# Reading the interface between a minibinder and a DsbA family protein

The target, a DsbA family protein from Hyphomicrobiales: MPEIQMTKRTLLGGLAMGSLGTALLSTGGTAFAEDVKLPDSIGKVDMAEALKPGPLPEIAEGDENAPVKIIEYYSLTCPHCENFQKVTYPAIKKDYIDTGKVYYLFREFPFDPRAMAGFMLARCAPNGKYLPFVDLMFSQQRTWATAEDGSAAMLQMAKLAGFTQESFQACLTDQKLLDDVNTIRDRAEKEFGVNATPTFLINGEKYAGDMPVDTMSALINSML

The starting minibinder, 86 residues long: SKEAERRAVEKYARELEEELRAAPPEEYKRVYMLLFGKYFFKLSEELYEELGSSEEEVPKGLFAFIDASFEILQQVQREYEARKRQ

Backbone model:
Amino acid sequence: MPEIQMTKRTLLGGLAMGSLGTALLSTGGTAFAEDVKLPDSIGKVDMAEALKPGPLPEIAEGDENAPVKIIEYYSLTCPHCENFQKVTYPAIKKDYIDTGKVYYLFREFPFDPRAMAGFMLARCAPNGKYLPFVDLMFSQQRTWATAEDGSAAMLQMAKLAGFTQESFQACLTDQKLLDDVNTIRDRAEKEFGVNATPTFLINGEKYAGDMPVDTMSALINSML
Amino acid sequence: SKEAERRAVEKYARELEEELRAAPPEEYKRVYMLLFGKYFFKLSEELYEELGSSEEEVPKGLFAFIDASFEILQQVQREYEARKRQ
Repeated sequence: MPEIQMTKRTLLGGLAMGSLGTALLSTGGTAFAEDVKLPDSIGKVDMAEALKPGPLPEIAEGDENAPVKIIEYYSLTCPHCENFQKVTYPAIKKDYIDTGKVYYLFREFPFDPRAMAGFMLARCAPNGKYLPFVDLMFSQQRTWATAEDGSAAMLQMAKLAGFTQESFQACLTDQKLLDDVNTIRDRAEKEFGVNATPTFLINGEKYAGDMPVDTMSALINSML
Repeated sequence: SKEAERRAVEKYARELEEELRAAPPEEYKRVYMLLFGKYFFKLSEELYEELGSSEEEVPKGLFAFIDASFEILQQVQREYEARKRQ
């Protein structure tokens, strides 16, 4: 299926017909702001069911009573997920999560076994620091995700987060942890039709693909 | 031994491949992840039995399986897409 193409189309705006009276001298180069197009929902989900916790502690930020609930299904090896976390998520956190408008949940959706191993390590991160570990992994995604020696690359990442050789091996051989992450993934696909990352469930509407800040902000605002 | 490790990895990759190819093609990705979990654990148990005195080698075997099983998924998907075009 097609990649999400973010076309930067600057529509030539309206007539800069002599704004004589104002003397703004807006004549030359007056540009109309482009309207932000809301993305189309690709389907509906039962949000009350989607919000029910899975077998692992929820990784959530914001006020659970916020008017907009967002569930992100993501993969640590997905370049679009890395871009969203780097480019869009910080603004959403500042403007909506930290202000009580959005409750935001992170749900694992590994497409490949390195992503699975990465999520298992995130759940084992010393002192329960799941999100800092995820940030570290995204920041170095190209280093570990495609390394020829995946064991060495991921061990080095884990050591930066405080793992030892022993805790690294213990985490990756934890059958219950692996099964629990797979349960989260399988439920997302079977019950909510998630088949791409990132996928967002926002107040019962499903959206696939990375979103720019202005697009996600407009979407959230439309639901406030 | 390294040879026992290689044999275990190849065994479980082959078993995974057999079950994966029996799944409906539209479910390959989902079924793969479930089979990966099943055989990754079986492998980890066998590696502990074979290599228990060398904890450094268990993760290497696990990652060999990670790579081998994922190559199997990609190959199975490519074969299906090629047949579909003809």

The binder lays its second and third helices across a mostly helical site. Target P113, M116, M154, L172 and L178 offer nonpolar surface, while R114, Q169, Q175, N182 and D186 offer charged or polar groups. Throughout, residues numbered above 100 belong to the target, and the rest to the binder.

All structures and effects on binding are computed, and none has been tested by experiment. Each trial alters the baseline, the best design so far, and its replacements carry forward only if they improve on it.

## The middle of helix 2 and the start of helix 3

Trial 1 combines L34T and F41Y and is predicted to destabilize the complex greatly. Y41 keeps the contact with target Q175 and adds a hydrogen bond, while T34, like leucine, only grazes N182 and D186. Nearby, however, R30 loses its packing and salt bridge with D186. That loss may outweigh the new bond, though neither replacement can be blamed alone.

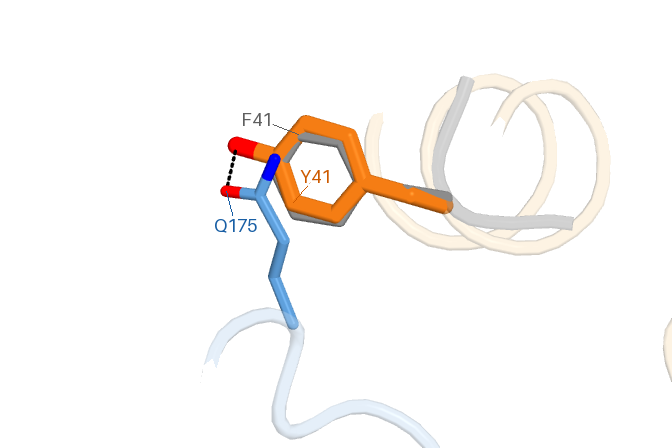
F41Y beside target Q175, with the old side chain gray, the new one orange and target residues blue. Each close-up shows one of several predicted models, with close polar atoms joined by dashes; only those that persist from model to model count as bonds in the text.

Trial 2, P59V, is computed to be favorable and enters the baseline. Both side chains rest against target F168 and Q169. L34 gains contact with N182, while S44 and V58 lose theirs with T173 and Q169. The contacts offer no clear explanation, but valine may suit helix 3 better because it has the backbone NH that proline lacks.

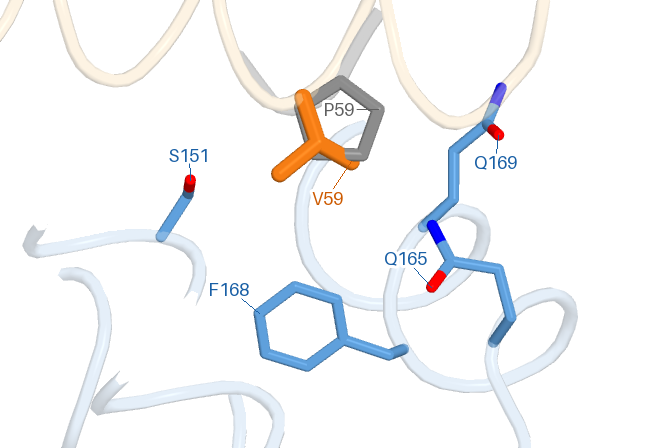
P59V among target S151, Q165, F168 and Q169.

In trial 3, K29G and F40A together are predicted to stabilize the complex, and both are kept. K29 only brushes target F111 and R185, and glycine still brushes R185. Alanine gives up most of the ring's contact with L178, but the G37 backbone gains a hydrogen bond to Q175 and L34 shifts from N182 to D186. Less bulk may let helix 2 settle better, even though V59 loses contact with F168.

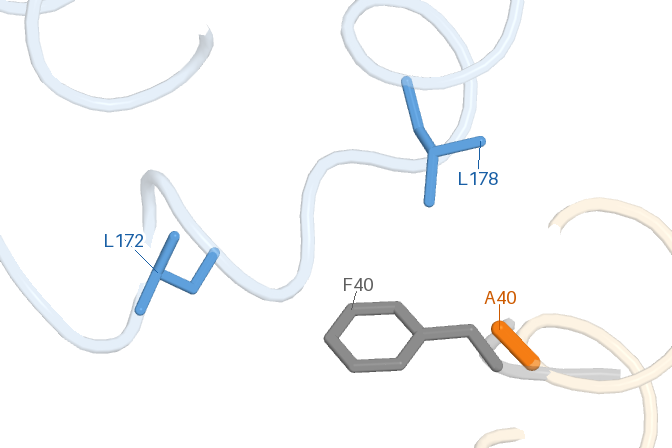
F40A near target L172 and L178.

## The center of the interface

Trial 4 pairs F36Y with I66E, and the computed result is strongly unfavorable. Both positions keep their contact with target P113, and E66 adds a salt bridge and a backbone-directed hydrogen bond to R114. Drawing polar groups out of water beside a proline may cost more than these bonds repay, but the two replacements are not separated.

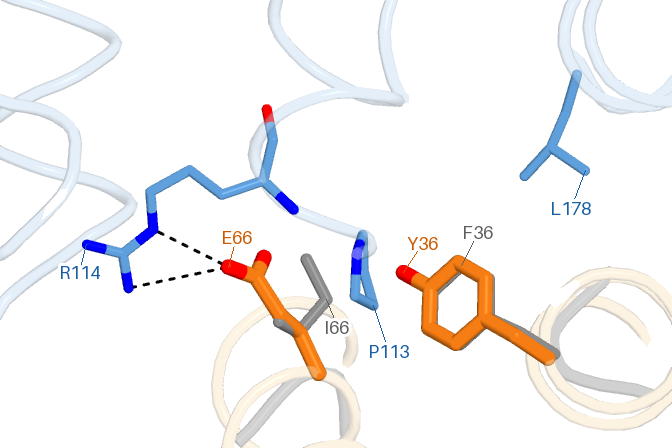
I66E and F36Y with target P113, R114 and L178.

G37Y, in trial 5, is predicted to destabilize the complex severely. Tyrosine reaches target M116, L178 and N182, but the backbone hydrogen bond to Q175 disappears. So do the R30 salt bridge with D186 and the M33 contact with P110. The ring probably wedges apart surfaces that glycine allows to meet.

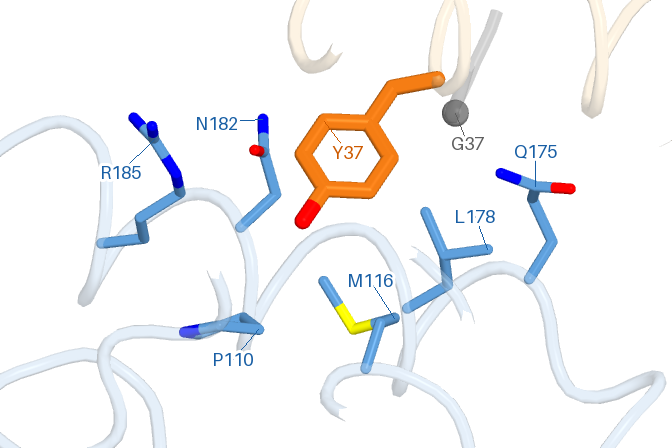
G37Y among target P110, M116, Q175, L178, N182 and R185.

Trial 6, F63N, is computed to be highly unfavorable. Phenylalanine fills a patch formed by target G150, S151, M154 and L172, whereas the asparagine variant cannot be placed reliably on the target. A small polar amide presumably cannot stand in for a large hydrophobic anchor.

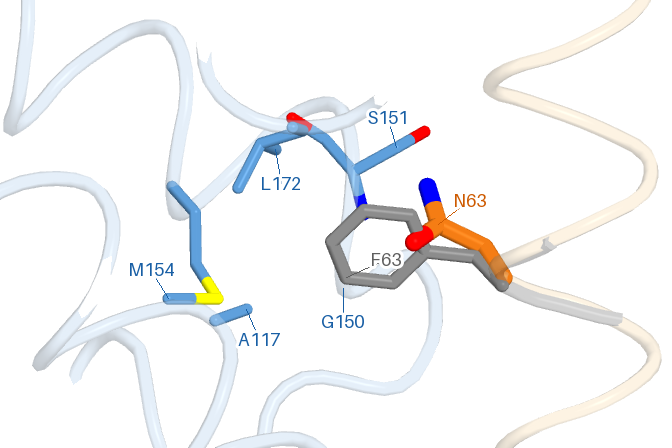
F63N, laid onto the earlier design's pose, with target A117, G150, S151, M154 and L172.

## Helix 2 beside target N182 and D186

For trial 7, L34G, the prediction is a large destabilization. Leucine lies against target D186, while glycine only skims N182. F36 gains contact with L178, but R30 leaves E189 and G37 loses its hydrogen bond to Q175. Leucine may both support the helix and set its position, since glycine offers no side chain and makes helices more flexible.

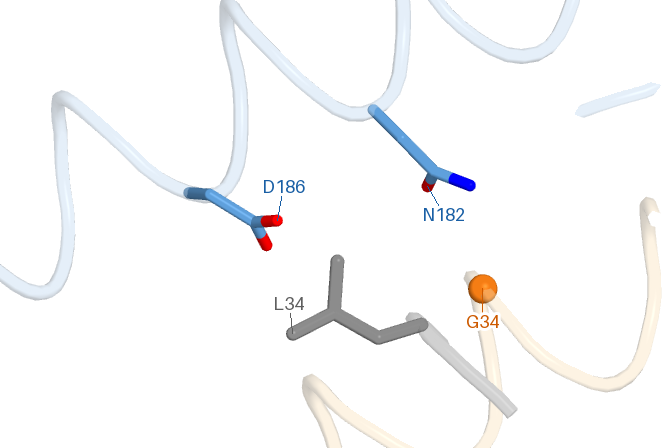
L34G beside target N182 and D186.

Trial 8, L34M, leaves predicted stability about the same, so leucine stays. Methionine preserves the contact with target D186 and also reaches N182. Set beside glycine and the threonine of trial 1, this suggests a preference for a sizable nonpolar residue that forms helices readily.

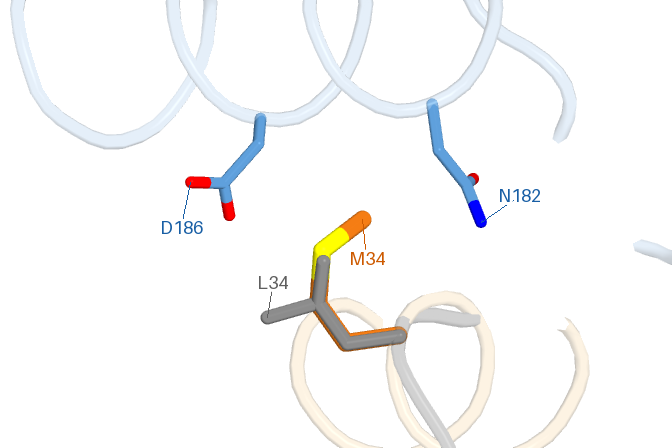
L34M beside target N182 and D186.

## Along helix 3

In trial 9, E56D is computed to be neutral. Glutamate makes only glancing contact with target Q165 and Q169, and the shorter aspartate forms a hydrogen bond to Q169. At the rim, such a bond may do little more than replace one to water.

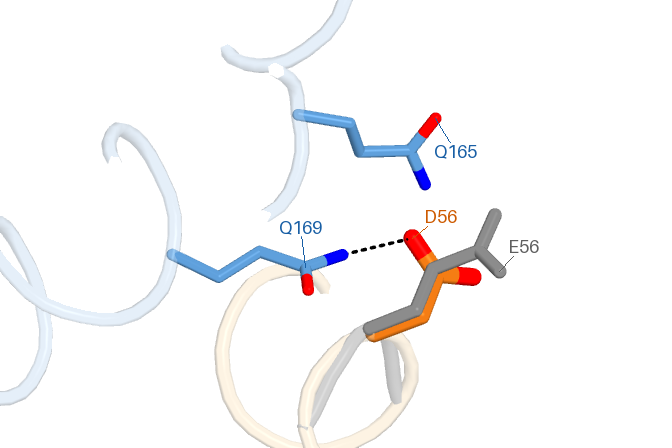
E56D near target Q165 and Q169.

Trial 10 joins V59Q with I66V and is predicted to destabilize the complex greatly. In the baseline, V59 meets target Q169 and I66 meets P113. The variant has no dependable modeled arrangement, so contacts cannot show which replacement is responsible.

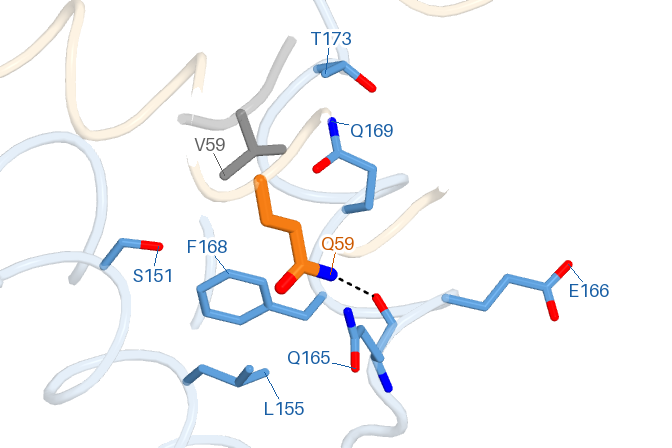
V59Q with nearby target residues, including Q165, F168 and Q169.

D67S and F70L, in trial 11, make little computed difference. Serine gives up the salt bridge to target R114, and leucine loses the ring's contacts with D112 and P113. Neither finds a steady new partner, which suggests that these interactions contribute less than their appearance implies.

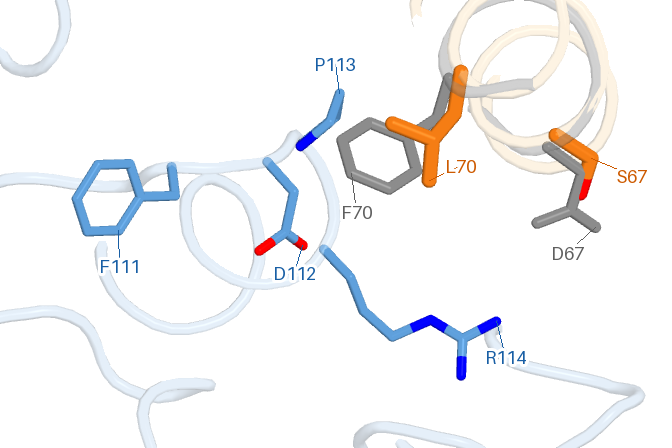
F70L and D67S with target F111, D112, P113 and R114.

## Around target D186 and P113

Trial 12, R30H with I66Q, is computed to be strongly unfavorable. R30 stretches along target D186, E189 and K190, forming a salt bridge with D186. Histidine loses that bridge and makes hydrogen bonds to R185 and E189, while Q66 keeps the P113 contact and bonds to R114. The missing bridge is a plausible cause, but glutamine may share the blame.

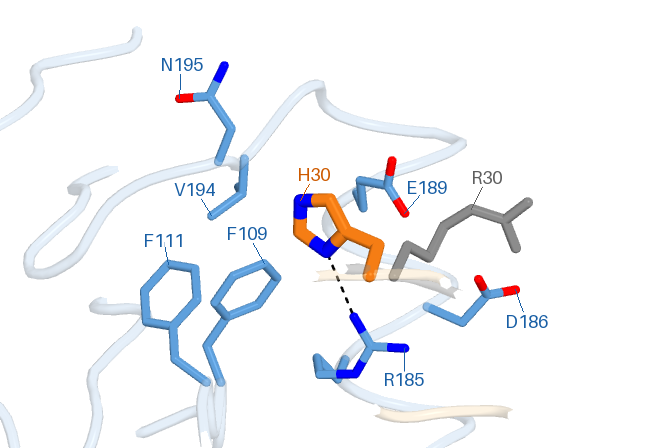
R30H with nearby target residues, including R185, D186 and E189.

Trial 13 makes R30Y alone and is predicted to destabilize the complex severely. No trustworthy placement emerges, so the new contacts are unknown. Tyrosine, like mostly uncharged histidine, cannot reproduce arginine's charge pairing with target D186. Reach and positive charge seem to matter here, despite nearby K190.

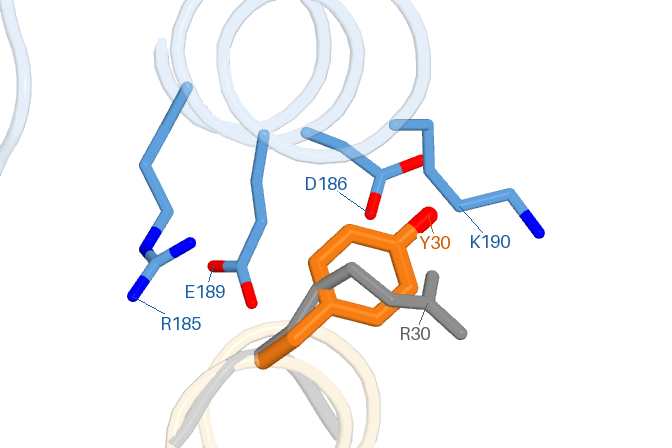
R30Y, laid onto the earlier design's pose, with target R185, D186, E189 and K190.

In trial 14, I66G is computed to be favorable and joins the baseline. Isoleucine presses against target P113, which glycine scarcely reaches. Lost contact does not itself explain a gain, but removing the side chain may relieve crowding. The glutamate, valine and glutamine variants fit that reading, although each also carries another replacement.

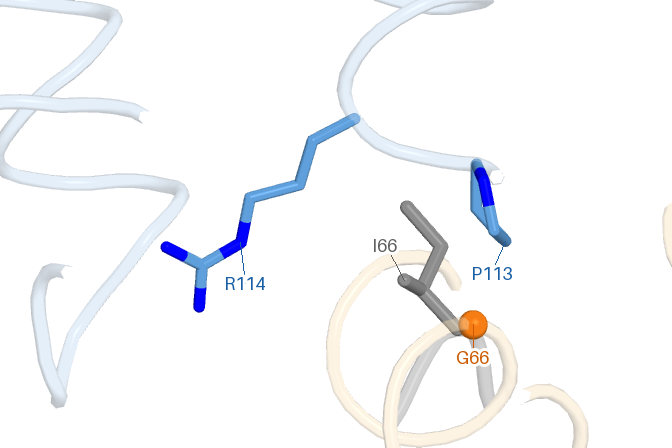
I66G beside target P113 and R114.

## The rim around target T173 and Q175

Trial 15 combines F41R and K42D, with essentially no change in predicted stability. Arginine keeps phenylalanine's contact with target Q175, adding a backbone hydrogen bond there and a salt bridge to D179. Position 42 has no lasting target contact before or after. Competition from water may limit the value of the new bonds.

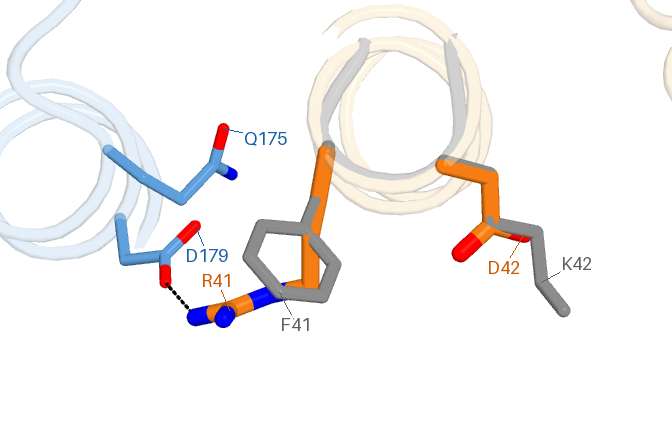
F41R and K42D with target Q175 and D179.

F41R alone, in trial 16, is also computed to be neutral. The contact and backbone hydrogen bond with target Q175 recur, without the salt bridge. K42D therefore does not appear to be masking a benefit from arginine.

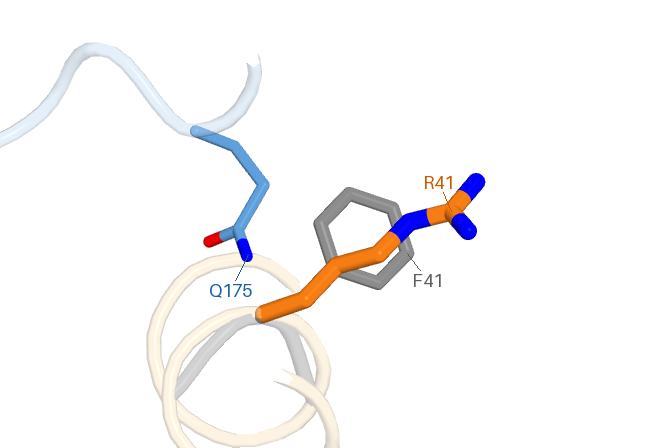
F41R beside target Q175.

Trial 17, E55N, is predicted neither to stabilize nor to destabilize the complex appreciably. Asparagine stays against target Q169 but drops glutamate's hydrogen bond to T173, which thus seems dispensable.

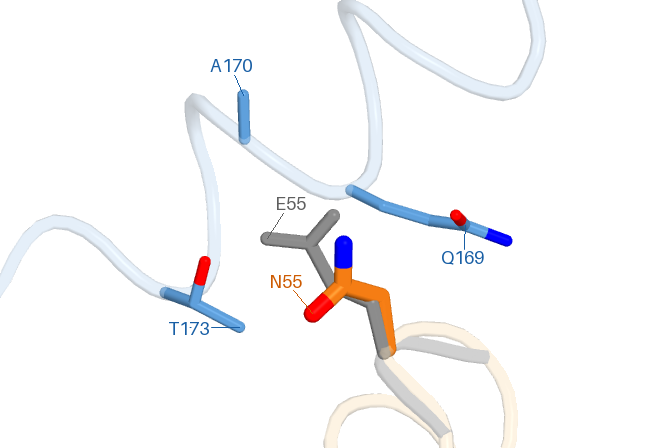
E55N near target Q169, A170 and T173.

With A40H, in trial 18, computed stability holds about level. Alanine only brushes target Q175 and L178, whereas histidine forms a hydrogen bond to the first and leans on the second. F41 also gains a backbone hydrogen bond to Q175, while E55 loses its bond to T173. The gains may be offset by the cost of accommodating a ring.

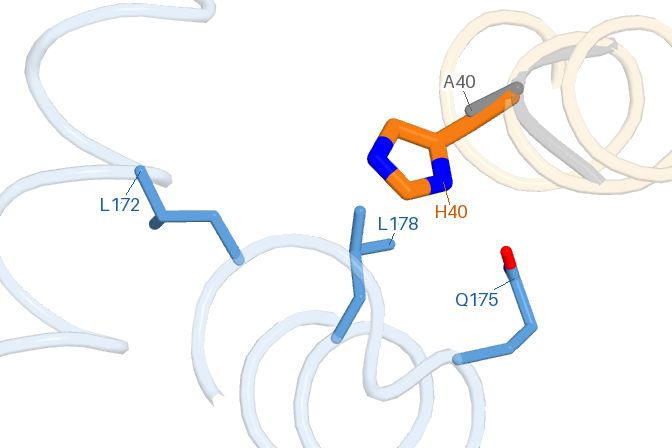
A40H with target L172, Q175 and L178.

## The interface as a whole

The best design is the baseline from trial 14, carrying K29G, F40A, P59V and I66G. Its interface is modeled with confidence, and its complex is predicted to be far more stable than the starting one.

Its sequence: SKEAERRAVEKYARELEEELRAAPPEEYGRVYMLLFGKYAFKLSEELYEELGSSEEEVVKGLFAFGDASFEILQQVQREYEARKRQ

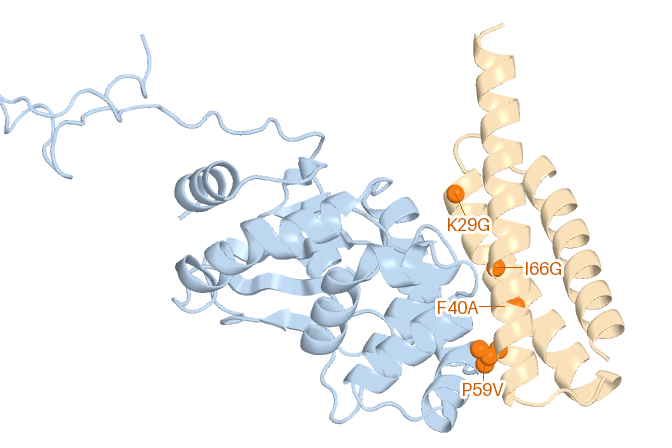
The whole final complex, with the target pale blue, the binder pale orange and side chains that differ from the start as orange spheres.

The predictions favor a binder with two main anchors: a large hydrophobic ring at 63 against target M154 and L172, and arginine at 30 paired with D186. Leucine or methionine at 34 supports them, as does glycine at 37, whose backbone bonds to Q175. M33 also makes broad contact around P110 and M116, though it is never varied.

Around these positions, the predictions favor modest bulk: glycine at 66, valine over proline at 59, and glycine at 29 together with alanine at 40. Positions 41, 42, 55, 56, 67 and 70 tolerate polar or other replacements in at least one trial, and extra hydrogen bonds at the rim bring no clear computed gain. The changes they warn against are a small polar residue at 63, a ring in place of R30, glycine at 34 and bulk at 37, with more tentative evidence against polar side chains at 66.